Antibody recognition of a Streptomyces ricin B lectin domain-containing protein

The surface covered by the binder combined several β-strands with loops and both ends of the target chain. The target was a ricin B lectin domain-containing protein from Streptomyces, possibly a single domain of it, and the binder was an antibody Fv.

Target sequence: MSNGVLSTYAATGSYVMVNYYRASGGSLTARLGHERNGTNSWWAYENMSTVPRHYSQQRSLTASCSVIIGKLYTSSGATYATPPVDPC

Starting Fv: VH: QVQLVQSGAEVKKPGSSVKVSCKASGYTSTNLAISWVRQAPGQGLEYLGYIVISENYTNYNEKFKGRVTITADKSTSTAYMELSSLRSEDTAVYYCARFLLRRSSSYGLDVWGQGTMVTVSS VL: DVVMTQSPLSLPVTLGQPASISCRSSQFLLTFLGENDLNWFQQRPGQSPRRLIYKASNRDSGVPDRFSGSGSGTDFTLKISRVEAEDVGVYYCMQHATHLYTFGQGTKLEIK

Predicted complex (target, then binder):
Amino acid sequence: MSNGVLSTYAATGSYVMVNYYRASGGSLTARLGHERNGTNSWWAYENMSTVPRHYSQQRSLTASCSVIIGKLYTSSGATYATPPVDPC
Amino acid sequence: QVQLVQSGAEVKKPGSSVKVSCKASGYTSTNLAISWVRQAPGQGLEYLGYIVISENYTNYNEKFKGRVTITADKSTSTAYMELSSLRSEDTAVYYCARFLLRRSSSYGLDVWGQGTMVTVSS
Amino acid sequence: DVVMTQSPLSLPVTLGQPASISCRSSQFLLTFLGENDLNWFQQRPGQSPRRLIYKASNRDSGVPDRFSGSGSGTDFTLKISRVEAEDVGVYYCMQHATHLYTFGQGTKLEIK
Repeated sequence: MSNGVLSTYAATGSYVMVNYYRASGGSLTARLGHERNGTNSWWAYENMSTVPRHYSQQRSLTASCSVIIGKLYTSSGATYATPPVDPC
Repeated sequence: QVQLVQSGAEVKKPGSSVKVSCKASGYTSTNLAISWVRQAPGQGLEYLGYIVISENYTNYNEKFKGRVTITADKSTSTAYMELSSLRSEDTAVYYCARFLLRRSSSYGLDVWGQGTMVTVSS
Repeated sequence: DVVMTQSPLSLPVTLGQPASISCRSSQFLLTFLGENDLNWFQQRPGQSPRRLIYKASNRDSGVPDRFSGSGSGTDFTLKISRVEAEDVGVYYCMQHATHLYTFGQGTKLEIK
């Protein structure tokens, strides 16, 4: 992903925050999300056309030490993922 | 302390496949991730992909589209990399390396295996 | 793919003199938490790579303090304050901001 940095923070087995710091690019409608145990979970689509800007979403999950992968999914169908993180 | 020990050198013919093993010892982490990196003679480092052993989660460099398969045996803490349809340009030293999983990101490739030379020749 | 560009590719150095290696990323590597997802590796002749620096500026355990890393965002530097004979080898930067880790081309450090 050339227009910014996607990152994941997770803690306590139950907290996840997915961040997209977008530095450049034109119109973008996309959603942040995460994957754990093969299951994707998404936040709502948002307009990410403003640059430079920090787009961020966070939530509480059922506690687990399984790895979490942060994701960005665009309205055009492209998916971007972070390296896996250890929530524990 | 933590060590990655790889299988021995291989000589292969074009069109065949090779499977290199990488055994982790000296720790008991459940979130072990093993990456594979290769280096052709006199060349730089090239990333192939990784596996999170406990979950069988894999990700591959698309350059190797369909030719690389990374697997693991959790009970032995061993990862495997199989490269099929071998070509002479696949001649390289193949390394496994641990990437350290963390809450905010991974801190990749802190422990490396000794390397496995794979030679592809007619 | 994120392209990592090193300069110089060949670095002859007189023993005891400083050395400096640049690494440039085609993509911004600084995360929201203020960390740069960039590592430096040393590969001595005939050996596996060894990590020297993680998160752009942190020395790994057992790495001499003559090695230091600096930079942020897209431009990074590895410095050796006083080159010793054991420092001969190839040095690589690597980004791990994306799931596809990518390396620079390598900088071969030699004693002249």

All structures and outcomes here were computed, and no affinity was measured. Numbering is sequential along each chain and follows no antibody scheme. Each candidate was built on, and compared with, the best design so far, called the incumbent.

1. With leucine in place of heavy-chain Tyr57 and proline in place of heavy-chain Ser105, predicted affinity increased over the start. The tyrosine had rested against target Ile69, which leucine only grazed, and proline gave up the serine's faint contacts with target Thr8 and Val85. These losses did not explain the gain. Both edits were kept.

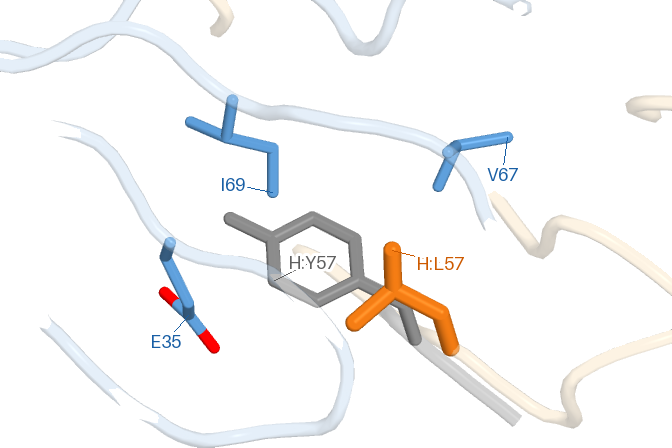
Leucine (orange) in place of heavy-chain Tyr57 (gray), with target Glu35, Val67 and Ile69 (blue). In every panel, a dashed line is a polar contact in that particular model; the text follows the consensus of the predictions, so the two can differ.

2. The candidate with leucine in place of heavy-chain Tyr50 and histidine in place of light-chain Thr31 was predicted to bind worse. Histidine made firmer contact with target Ser7, but leucine lost the tyrosine's packing against target Pro84. Aromatic rings pair well with proline, so that loss was a plausible cause. The incumbent stood.

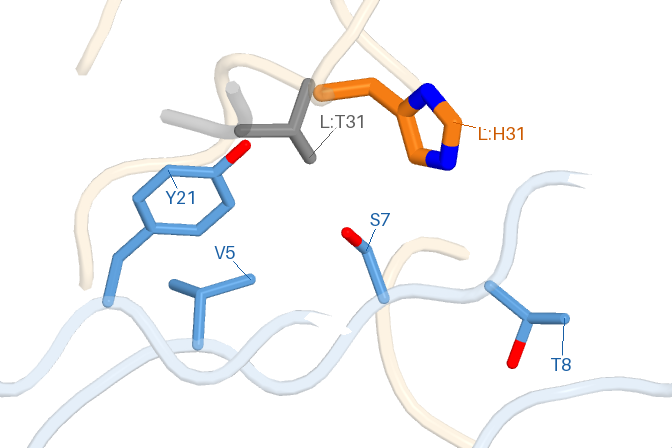
Histidine in place of light-chain Thr31, with target Val5, Ser7, Thr8 and Tyr21.

3. Introducing tryptophan in place of heavy-chain Arg102 and glutamate in place of light-chain Leu30 gave looser predicted binding. The arginine's backbone hydrogen bond to the backbone of target Asp86 disappeared, as did the leucine's glancing contacts with target Val5 and Tyr21, a largely nonpolar patch probably unsuited to a charge. Neither edit was kept.

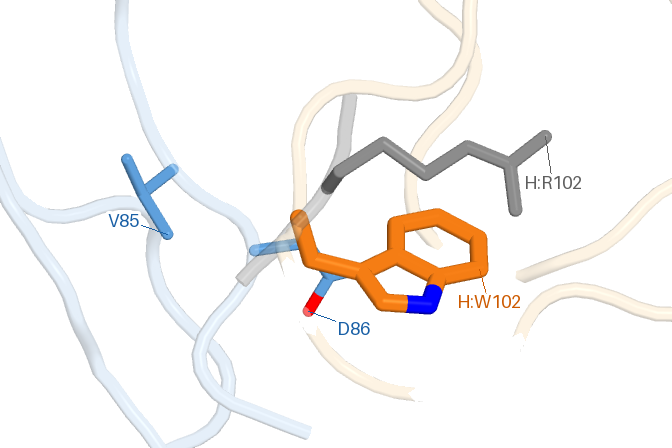
Tryptophan in place of heavy-chain Arg102, with target Val85 and Asp86.

4. Following lysine in place of heavy-chain Asn31 and valine in place of heavy-chain Glu55, computed affinity fell sharply. Asparagine had hydrogen-bonded to target Asp86, and glutamate to the backbone of target Val67, a bond no valine side chain could make. The new complex could not be modelled reliably, leaving its contacts unknown. The incumbent remained.

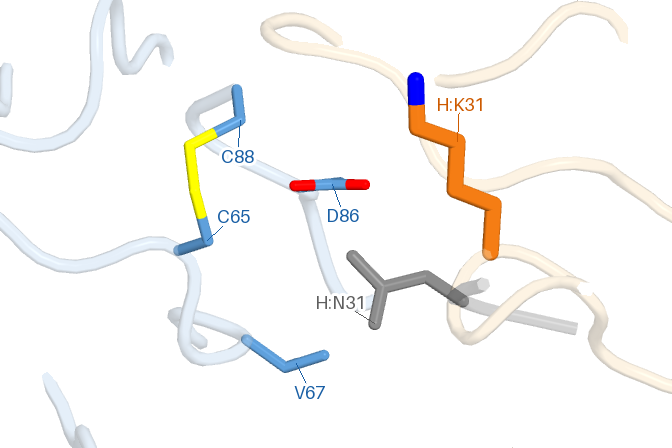
Lysine in place of heavy-chain Asn31, with target Cys65, Val67, Asp86 and Cys88.

5. The candidate with isoleucine in place of heavy-chain Ser104 and tryptophan in place of light-chain Ala97 was expected to bind worse, and was dropped. Where the small residues had made only marginal contact, isoleucine lay against target Tyr9 and tryptophan against target Val5 and Ser7. The added packing did not account for the decline.

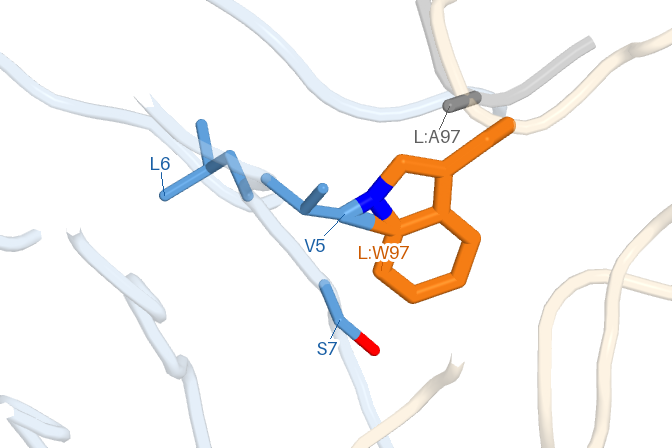
Tryptophan in place of light-chain Ala97, with target Val5, Leu6 and Ser7.

6. Introducing lysine in place of heavy-chain Asn31 and phenylalanine in place of light-chain Tyr101 gave tighter predicted binding. Lysine exchanged the hydrogen bond to target Asp86 for one to the backbone of target Cys65, while lying against Val67 and Asp86. Phenylalanine, like tyrosine, only brushed target Pro83. Both edits were kept, and the tolerance of lysine here suggested that replacing heavy-chain Glu55 had harmed candidate 4.

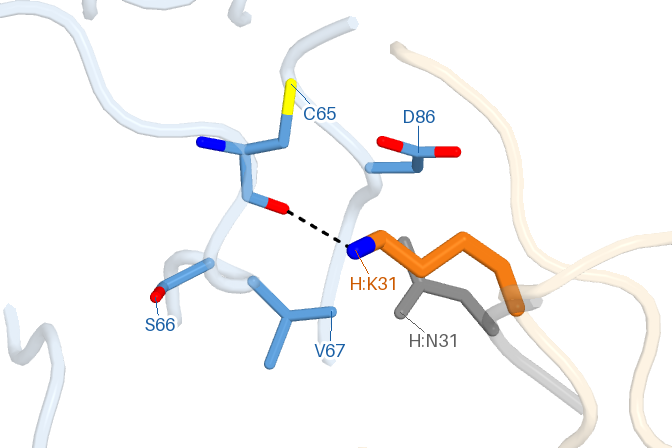
Lysine in place of heavy-chain Asn31, with target Cys65, Ser66, Val67 and Asp86.

7. With leucine in place of light-chain Asp37 as the sole edit, predicted affinity increased greatly. Aspartate had made no lasting target contact, and leucine merely grazed target Val5. Elsewhere, although some packing was lost, heavy-chain Pro105 and light-chain Leu33 settled against target Tyr9, and light-chain Phe28 formed a backbone hydrogen bond with target Ser2. Removing a charge near a nonpolar surface may have let the surrounding loops seat better. This candidate became the incumbent.

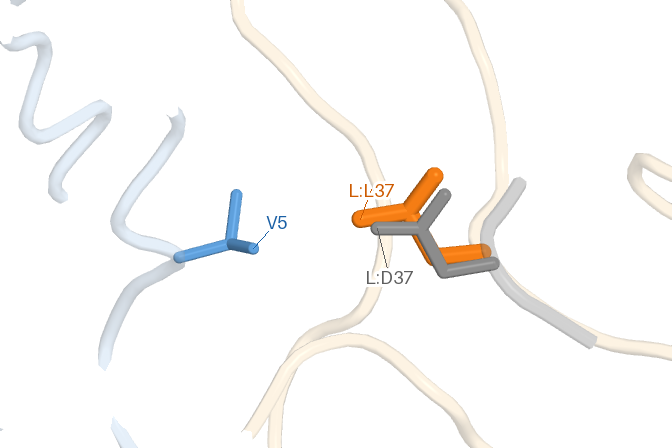
Leucine in place of light-chain Asp37, with target Val5.

8. The candidate with serine in place of light-chain Phe28 and glutamine in place of light-chain Thr98 was predicted to bind far worse. Phenylalanine had covered target Gly4, Tyr21 and Ala23 and bonded through its backbone to Ser2, whereas serine only skimmed target Val5. Glutamine traded faint contacts for hydrogen bonds to the backbones of target Met1 and Gly4, apparently too little to replace the ring. Both edits were discarded.

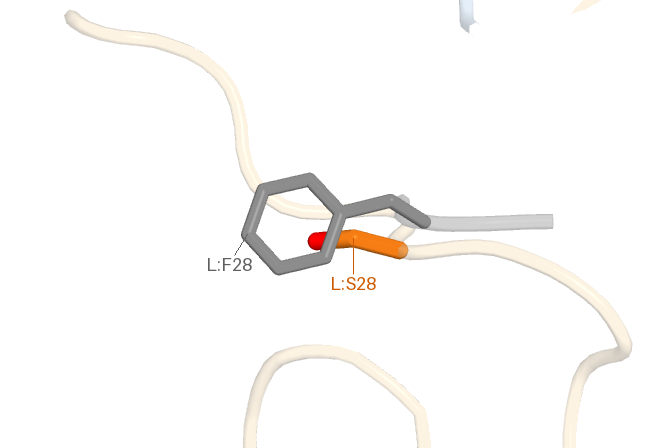
Serine in place of light-chain Phe28, with the old binder laid onto the new pose and no target residue near enough to draw.

9. Introducing phenylalanine in place of heavy-chain Lys31 and methionine in place of heavy-chain Pro105 loosened modelled binding. Phenylalanine still touched target Asp86 but could supply neither the salt bridge that lysine by then made there nor its hydrogen bond to target Cys65. Methionine lost the proline's contact with target Tyr9. Either loss could have mattered, and the incumbent stood.

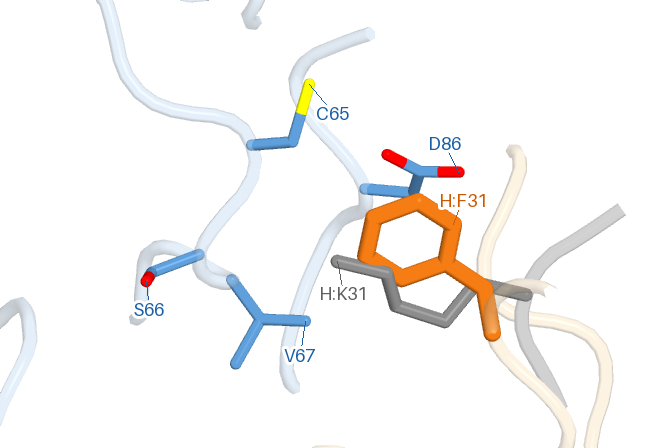
Phenylalanine in place of heavy-chain Lys31, with target Cys65, Ser66, Val67 and Asp86.

10. Following serine in place of heavy-chain Pro105 and glutamate in place of light-chain Thr31, predicted affinity decreased. Target Tyr9 lost its packing against heavy-chain positions 104 and 105, while glutamate, like threonine, hardly reached the target. Proline's rigid ring may have held the loop against Tyr9, though the added charge could also have been costly. Neither edit was retained.

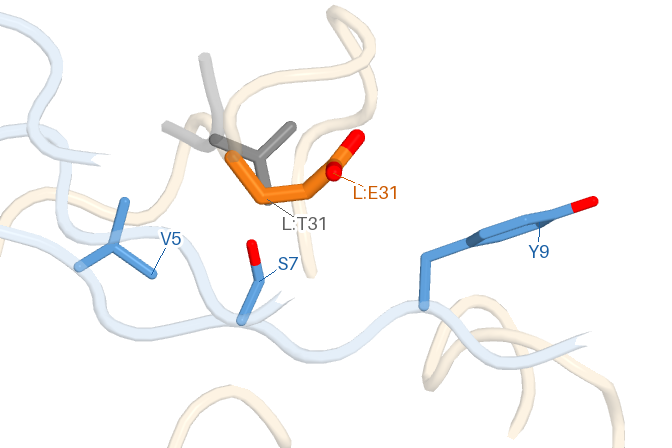
Glutamate in place of light-chain Thr31, with target Val5, Ser7 and Tyr9.

11. The candidate with tyrosine in place of heavy-chain Lys31 and valine in place of light-chain Phe28 was expected to bind far worse, and was dropped. Tyrosine forfeited the lysine's hydrogen bond and salt bridge. Valine met target Val5 instead of spanning Gly4, Tyr21 and Ala23. Both candidates lacking light-chain Phe28 had fallen steeply, suggesting a need for its broad ring, although neither isolated that edit.

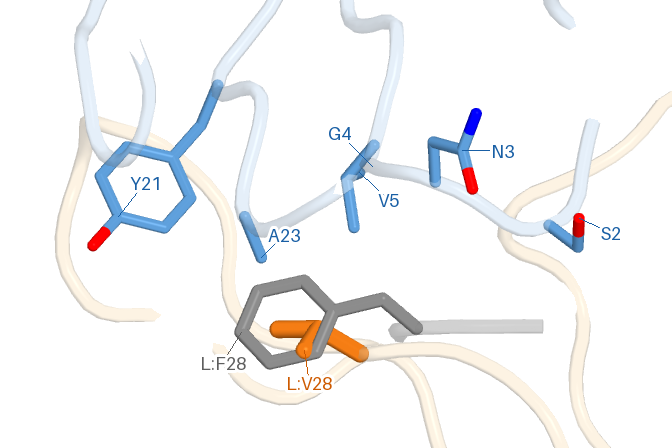
Valine in place of light-chain Phe28, with target Ser2 through Val5, Tyr21 and Ala23.

12. Introducing histidine in place of heavy-chain Arg103 and isoleucine in place of light-chain His99 gave tighter predicted binding. The new histidine preserved the arginine's hydrogen bonds to the backbones of target Ala10 and Cys88 and added packing against Cys88, perhaps because a compact ring suited the chain end. Isoleucine kept the same slight contacts with target Ala81, Thr82 and Pro83. Both edits were carried forward, their contributions unresolved.

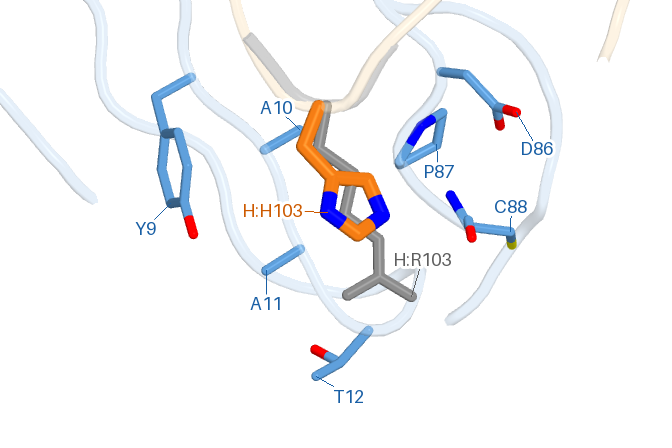
Histidine in place of heavy-chain Arg103, with target residues including Ala10, Pro87 and Cys88.

13. With isoleucine in place of both heavy-chain Lys31 and light-chain Leu30, computed affinity decreased. The heavy-chain isoleucine lost the hydrogen bond to target Cys65. The light-chain isoleucine sat more firmly on target Tyr21 than leucine had, but light-chain Phe28 lost its hold on target Tyr21 and Ser2, possibly through crowding. The incumbent remained.

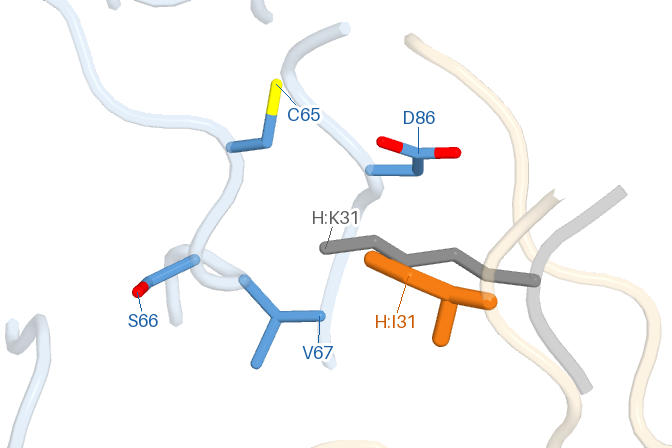
Isoleucine in place of heavy-chain Lys31, with target Cys65, Ser66, Val67 and Asp86.

14. The candidate with arginine in place of both heavy-chain Leu101 and heavy-chain Ser104 was predicted to bind worse. Heavy-chain Arg101 gave up the leucine's packing against target Pro84 and took over the backbone bond to target Asp86 from heavy-chain Arg102. The other arginine still met target Tyr9, but heavy-chain His103 let go of target Cys88, suggesting an unfavorable shift of the loop. Neither edit was kept.

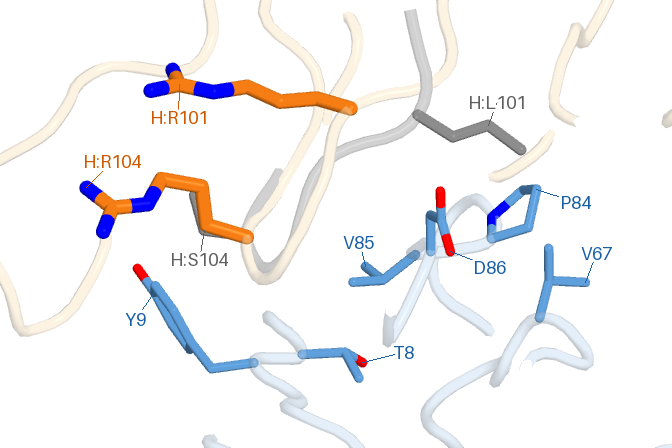
Arginines in place of heavy-chain Leu101 and Ser104, with target residues including Tyr9, Pro84 and Asp86.

15. Introducing valine in place of heavy-chain Ser104 and methionine in place of light-chain Leu30 left predicted binding about steady. Valine lay against target Tyr9 as serine had, and methionine repeated the leucine's light contact with target Val5 and Tyr21. Gains and losses elsewhere apparently balanced, and the incumbent was retained.

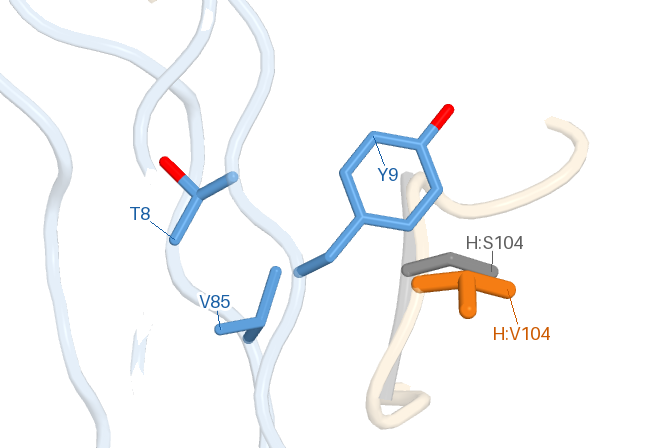
Valine in place of heavy-chain Ser104, with target Thr8, Tyr9 and Val85.

The best design overall was candidate 12, which had a confidently modelled interface and was predicted to bind far better than the start. It carried heavy-chain Lys31, Leu57, His103 and Pro105, and light-chain Leu37, Ile99 and Phe101.

Final Fv: VH: QVQLVQSGAEVKKPGSSVKVSCKASGYTSTKLAISWVRQAPGQGLEYLGYIVISENLTNYNEKFKGRVTITADKSTSTAYMELSSLRSEDTAVYYCARFLLRHSPSYGLDVWGQGTMVTVSS VL: DVVMTQSPLSLPVTLGQPASISCRSSQFLLTFLGENLLNWFQQRPGQSPRRLIYKASNRDSGVPDRFSGSGSGTDFTLKISRVEAEDVGVYYCMQHATILFTFGQGTKLEIK

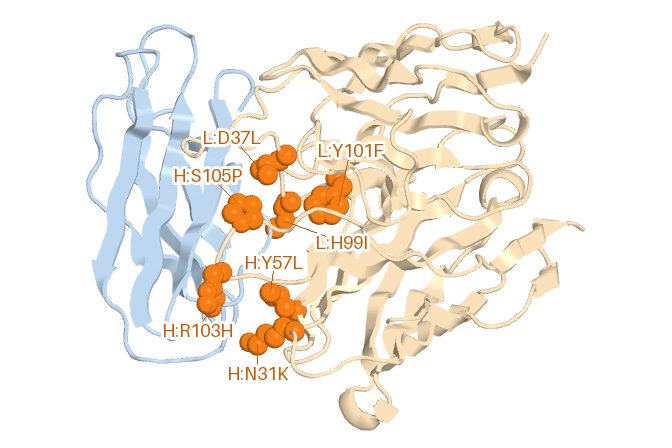
The whole final complex, with the target pale blue, the binder pale orange and the side chains that differ from the start as orange spheres.

Along the target's C-terminal stretch, the predictions favored aromatic or aliphatic cover for the prolines: heavy-chain Tyr50, Phe99 and Leu101 on target Pro84, and light-chain Phe101 on target Pro83. They also favored hydrogen bonds to the target's backbone at Cys65, Val67 and Cys88, from a long cationic heavy-chain Lys31, an acidic Glu55 and a compact, polar His103, respectively. Heavy-chain positions 102 and 103 added backbone pairing with target Asp86 and Ala10.

Toward the target's N-terminus, the favored arrangement had polar light-chain Gln27 bonded to target Met1, aromatic light-chain Phe28 and Phe32 around target Tyr21, and serine or valine at heavy-chain position 104 against target Tyr9, followed by proline. The clearest single preference was for leucine over aspartate at light-chain position 37, despite its scant direct contact.

On the evidence of paired edits, the predictions disfavored shrinking light-chain Phe28 or heavy-chain Tyr50, putting hydrophobic residues in place of heavy-chain Lys31 or Glu55, and adding charge at heavy-chain position 101 or light-chain positions 30 and 31. Extra bulk brought no assured benefit, even when it added contacts.